Designing a nanobody against a RelE/ParE family toxin

A lone phenylalanine, the only aromatic residue at the site and the only one on a strand, lies among helical residues that mix hydrophobic side chains with charged ones. This surface belongs to our target, a type II toxin-antitoxin system RelE/ParE family toxin from Cytophagales.

The target sequence: MQKNLEYDVEFTFHAREDIREIVLWYRNEVEGLEDRFLISLKSSIDLIARNPTNYQVNFGVIRSILLNRFPYRVYYFIEEKVIKILAVIHLKRSPRYIRKRLK

The starting binder, a nanobody: DVQLQESGGGLVQAGGSLRLSCAASGSKLSFAIRGWWRQAPGKEREFVARINMVGFTDLADSVKGRFTISIDSAENTLALQMNRLKPEDTAVYYCFAKSETEYWGQGTQVTVSS

Every structure and outcome here comes from computer prediction, with nothing measured in a lab. Residues are numbered sequentially along each chain, not by an antibody scheme. Each trial is made from, and compared with, the working design, meaning the best so far.

1. What happens if the binder takes A32->L in CDR1 and G55->K in CDR2? The modelled interface deteriorates sharply. A32 rests against the target's L38 and I39, whereas leucine meets K42 instead. The pose shifts, and the binder's M53 leaves the target's L41. Position 55 has no lasting contact either way, so crowding at 32 is plausible, though not isolated.

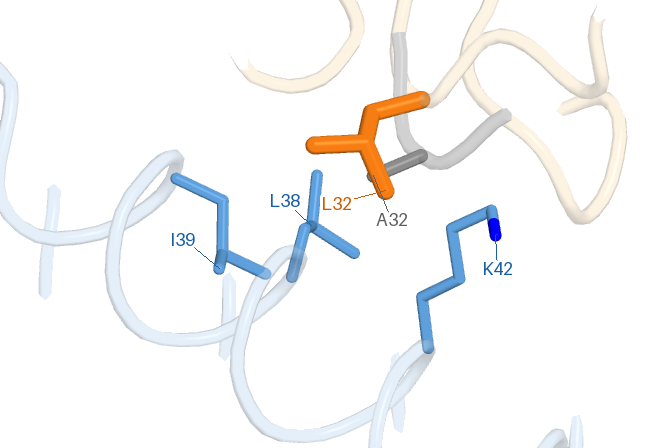
A32->L, with the old side chain in gray, the new one in orange and the target's L38, I39 and K42 in blue. Each close-up shows one of several predicted models, with close polar atoms joined by dashes; the text follows the consensus of the predictions, so the two can differ.

2. How does M53->I, in CDR2, fare alone? It improves the modelled interface and enters the working design. Isoleucine keeps methionine's contact with the target's L41 and adds K42. Elsewhere, the binder's I33 reaches the target's L38, and its K98 forms a salt bridge with the target's D35. The shorter, branched side chain may let the loops settle closer.

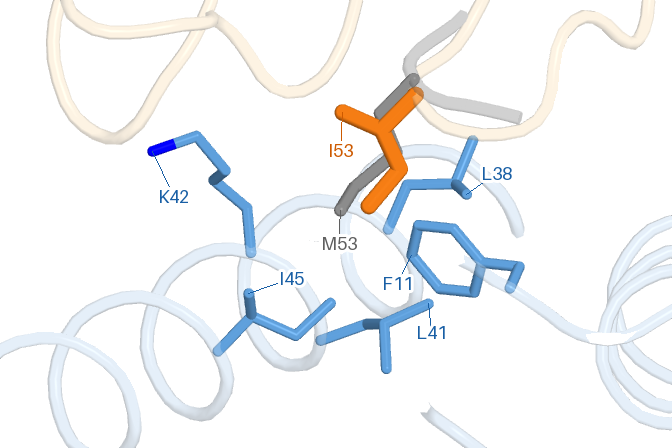
M53->I beside the target's F11, L38, L41, K42 and I45.

3. What do you expect from S30->D with A32->V, both in CDR1? The modelled interface deteriorates greatly. Aspartate replaces a backbone hydrogen bond to the target's K42 with a salt bridge, and valine touches the same target residues as alanine, L38, I39 and K42. However, the binder's I53 loses the target's L41, and its E100 loses a hydrogen bond to the target's S43. Extra bulk at 32 is again a suspect.

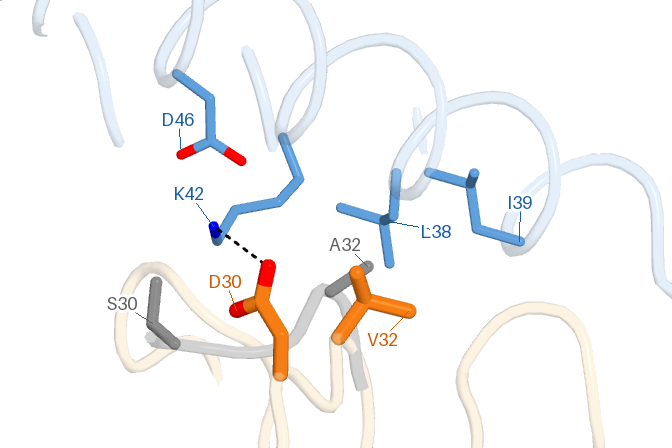
A32->V and S30->D with the target's L38, I39, K42 and D46.

4. And if CDR2 takes V54->Y? Here the modelled interface deteriorates severely. Valine nestles against the target's F11, R16 and I19, with a backbone hydrogen bond to R16. The tyrosine variant cannot be placed reliably, so there are no new contacts to explain the result.

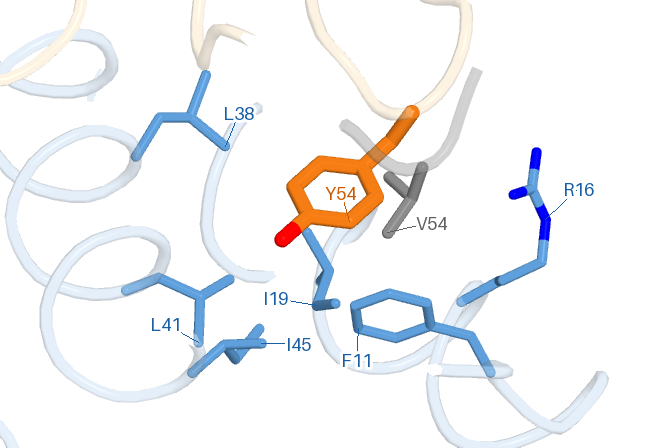
V54->Y near the target's F11, R16, I19 and L38.

5. What comes of three polar substitutions, S30->Q, F31->D and I53->Q? The modelled interface deteriorates steeply. In the working design all three positions touch the target's K42, F31 only faintly, and I53 also lies against the target's L41. The variant has no trustworthy binding arrangement. Losing hydrophobic packing could matter, but we cannot single out one substitution.

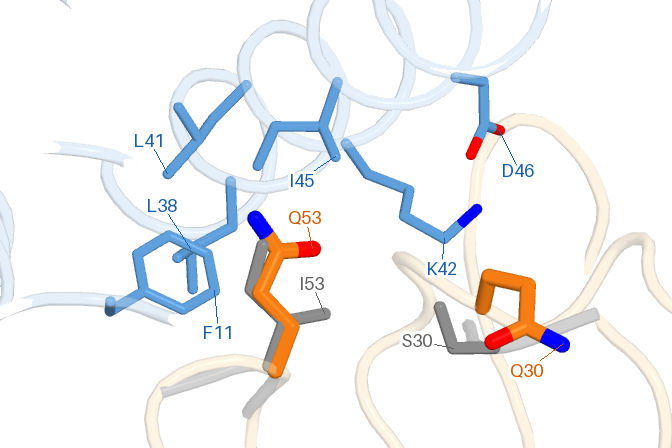
I53->Q and S30->Q, laid onto the earlier design's pose, with the target's F11, L41, K42 and D46.

6. Where do two aspartates take us, F56->D in CDR2 and S99->D in CDR3? The modelled interface improves, and both are carried forward. F56 lies across the target's R20, V23 and L24, while D56 only grazes R20. Position 99 still brushes the target's I39, and now K42 too, and the binder's E100 loses its hydrogen bond to the target's S43. These contacts do not explain the gain, although negative charge near R20 and K42 may help.

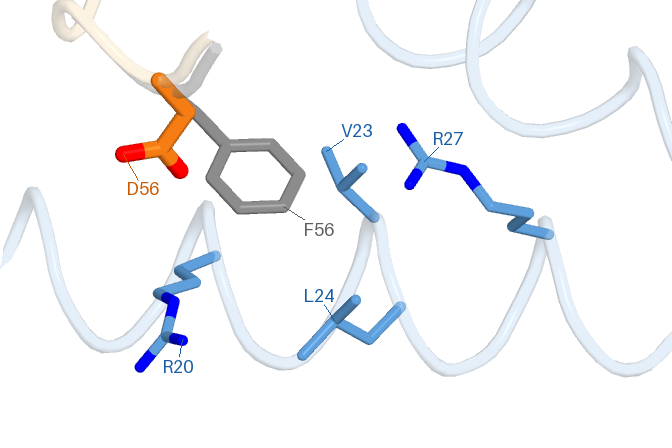
F56->D facing the target's R20, V23, L24 and R27.

7. How about two large aromatics, S30->W and V54->Y? Together they make the modelled interface deteriorate sharply. Tryptophan trades serine's hydrogen bond to the target's K42 for packing against V9, K42 and I45. Tyrosine adds the target's L38 to valine's partners but drops the backbone bond to R16. The binder's D99 gains a salt bridge with the target's K42, while its R50 loses one with the target's E34. Added contacts need not make a better fit.

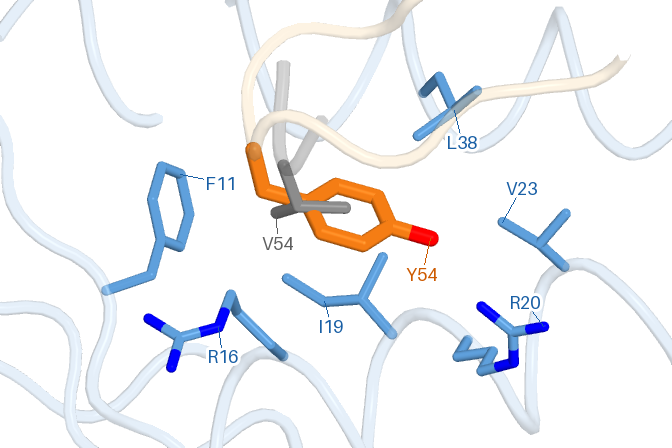
V54->Y among the target's F11, R16, I19, R20, V23 and L38.

8. What if R50->Y and D58->N remove two charges from CDR2? The modelled interface deteriorates. R50 forms salt bridges with the target's E34 and D35, and D58 forms one with the target's R27. Tyrosine offers hydrogen bonds to R27 and E34, and asparagine hardly reaches R27. Ending the repulsion between the binder's R50 and the target's R27 apparently does not repay the lost bridges.

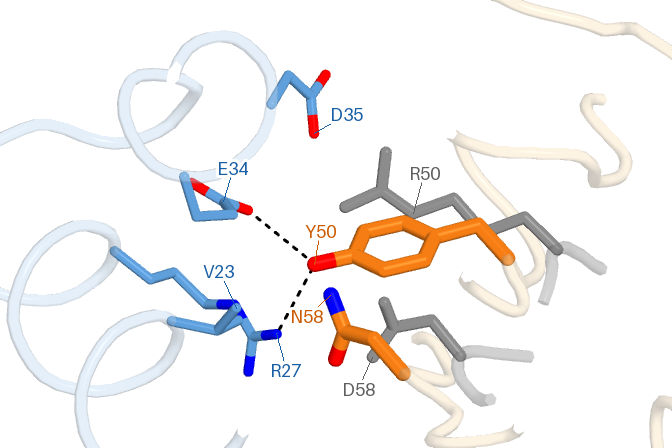
R50->Y and D58->N with the target's V23, R27, E34 and D35.

9. What does V54->Y do alone, now that the working design carries D56 and D99? Again the modelled interface deteriorates greatly. Tyrosine touches the target's I19 and L38 but gives up F11 and R16. Although the binder's D99 pairs with the target's K42, its S30 loses the hydrogen bond to that lysine and its R50 loses the target's E34. With these neighbours in the loop, the ring seems unable to settle without disturbing other contacts.

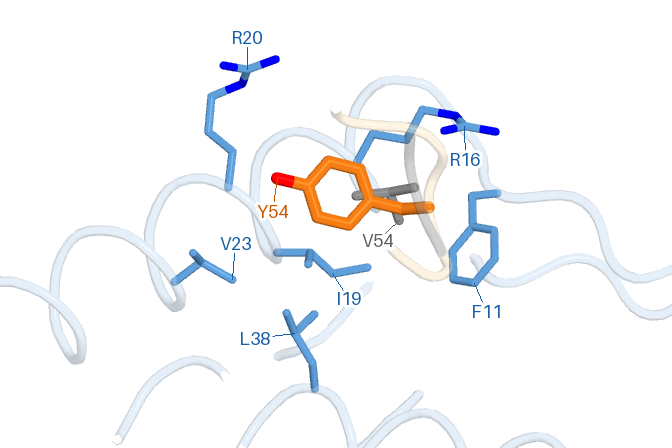
V54->Y shown with the target's F11, R16, I19 and L38.

10. Which way does N52->M, in CDR2, move things? The modelled interface deteriorates. Both side chains lean on the target's L38, but with methionine present the binder's adjacent I53 loses the target's L41. Perhaps the longer chain displaces this particular neighbour.

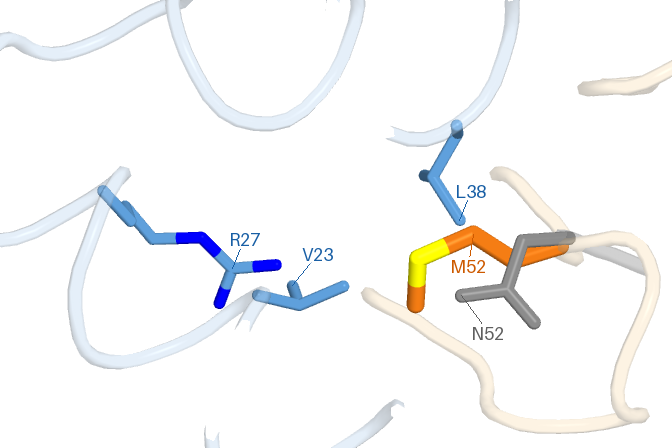
N52->M beside the target's V23, R27 and L38.

11. What follows from R50->N, I53->M and D56->N together? With this trio the modelled interface deteriorates. N56 sits more fully against the target's R20, and M53 exchanges the target's F11 for L38 while keeping L41 and K42. N50 holds no consistent contact, so the salt bridges to the target's E34 and D35 vanish. That loss is a likely cause, as in trial 8.

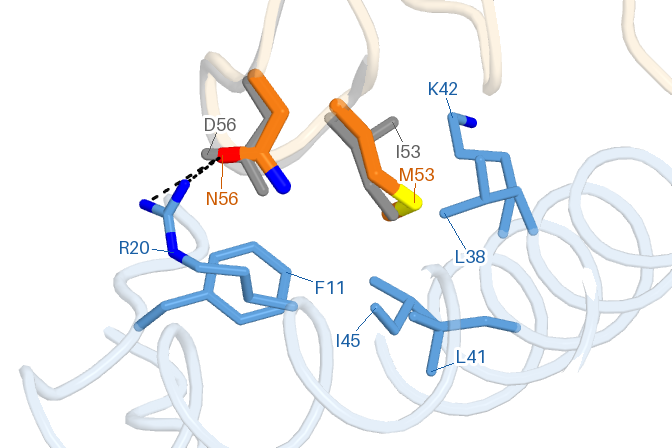
I53->M and D56->N with the target's F11, R20, L38, L41 and K42.

12. Suppose all three loops change, with I33->F, R50->M and D99->E: what then? The modelled interface deteriorates severely. F33 adds the target's I39 to its contacts with D35 and L38, and E99 pairs with the target's K42 but approaches the like-charged D46. Methionine loses both of R50's salt bridges, and those from the binder's D58 and K98 to the target's R27 and D35 go too. The collapse of this charge network probably outweighs the gains.

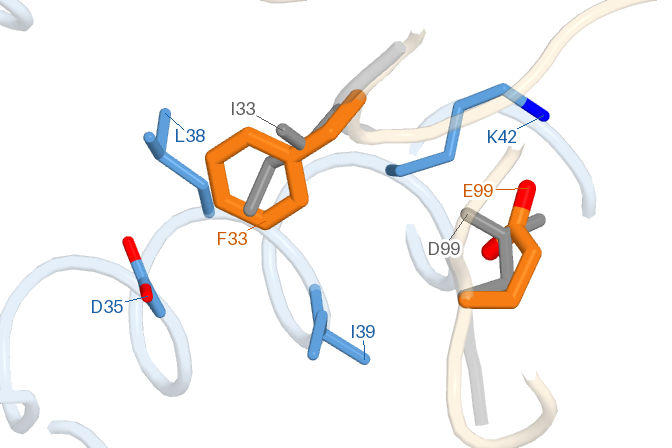
I33->F and D99->E near the target's D35, L38, I39 and K42.

13. How does S30->W behave alongside E100->D? The modelled interface holds about level, and the working design stays as it is. Tryptophan covers the target's V9, K42 and I45 and hydrogen bonds to D46, while the shorter D100 only skims the target's I39. The binder's K28 and D99 gain salt bridges with the target's D8 and K42, but its I33 and K98 lose the target's L38 and D35. Gains and losses appear to cancel.

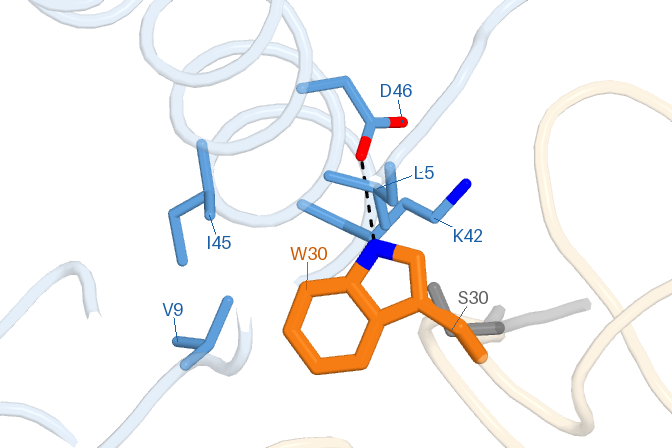
S30->W with the target's L5, V9, K42, I45 and D46.

14. What would you predict for F31->L in CDR1? This substitution makes the modelled interface deteriorate. Either side chain merely brushes the target's K42, so the contacts give no explanation. Phenylalanine might support the shape of its own loop.

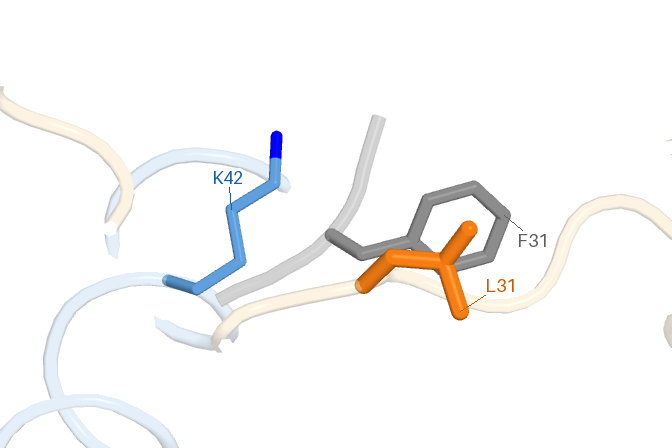
F31->L next to the target's K42.

15. What happens when N52->M, I53->M and V54->Y arrive together? The modelled interface improves, and all three join the working design. M52 keeps the target's L38, and M53 keeps F11, L41 and K42. Y54 lacks valine's backbone bond but spreads over the target's F11, R16, I19, R20, V23 and L38, and the binder's E100 regains its hydrogen bond to the target's S43. Since N52->M and V54->Y each do harm alone, the benefit seems to depend on the combination. Flexible methionines may give the ring room to settle.

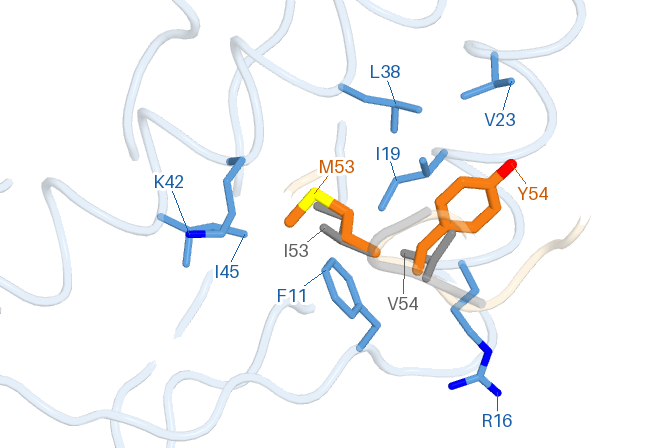
V54->Y and I53->M among the target's F11, R16, I19, V23, L38 and K42.

16. What is the effect of A32->V, Y54->S and D56->L? The modelled interface deteriorates sharply. Serine retains only the target's F11 and I19 from tyrosine's broad footprint. D56, which by now forms a salt bridge with the target's R20, gives way to a leucine resting on I19 and R20. V32 keeps alanine's partners, yet the binder's I33, M53 and K98 lose the target's D35, L41 and I39 respectively. Any of the three substitutions could contribute.

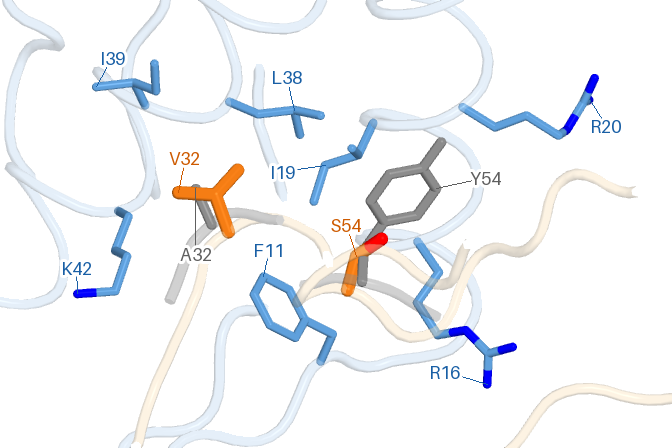
Y54->S and A32->V with the target's F11, R16, I19, L38, I39 and K42.

The best design overall comes from trial 15. It differs from the start by N52->M, V54->Y, F56->D and S99->D, with position 53 back at methionine. Its modelled interface is greatly improved over the starting one and is predicted with confidence.

The final sequence: DVQLQESGGGLVQAGGSLRLSCAASGSKLSFAIRGWWRQAPGKEREFVARIMMYGDTDLADSVKGRFTISIDSAENTLALQMNRLKPEDTAVYYCFAKDETEYWGQGTQVTVSS

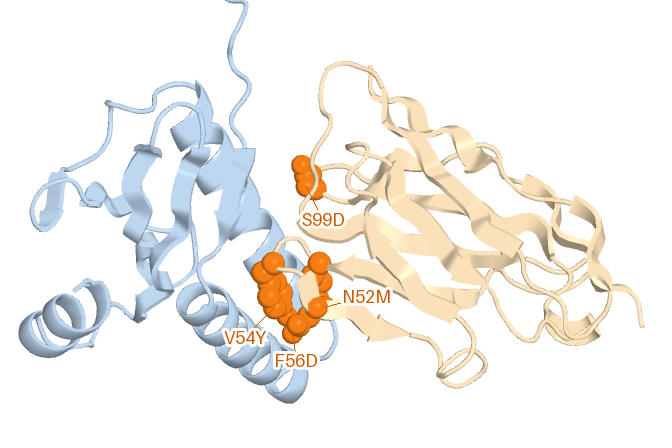
The whole final complex, with the target in pale blue, the binder in pale orange and the side chains that differ from the start as orange spheres.

So what does this target want from a binder? The predictions favor hydrophobic CDR2 side chains over the target's F11, I19, L38 and L41, with the binder's M52, M53 and Y54 taken as a set. In CDR1 they favor a small A32 against the target's L38 and I39, flanked by the binder's F31 and I33.

Around that core they favor matched charges: the binder's R50 with the target's E34 and D35, its K98 with D35, and its D56 and D58 with the target's R20 and R27. Every variant that replaces R50 or enlarges A32 fares worse, though always with other substitutions present. The predictions therefore argue against both moves, and against placing tyrosine at 54 without adjusting its neighbours.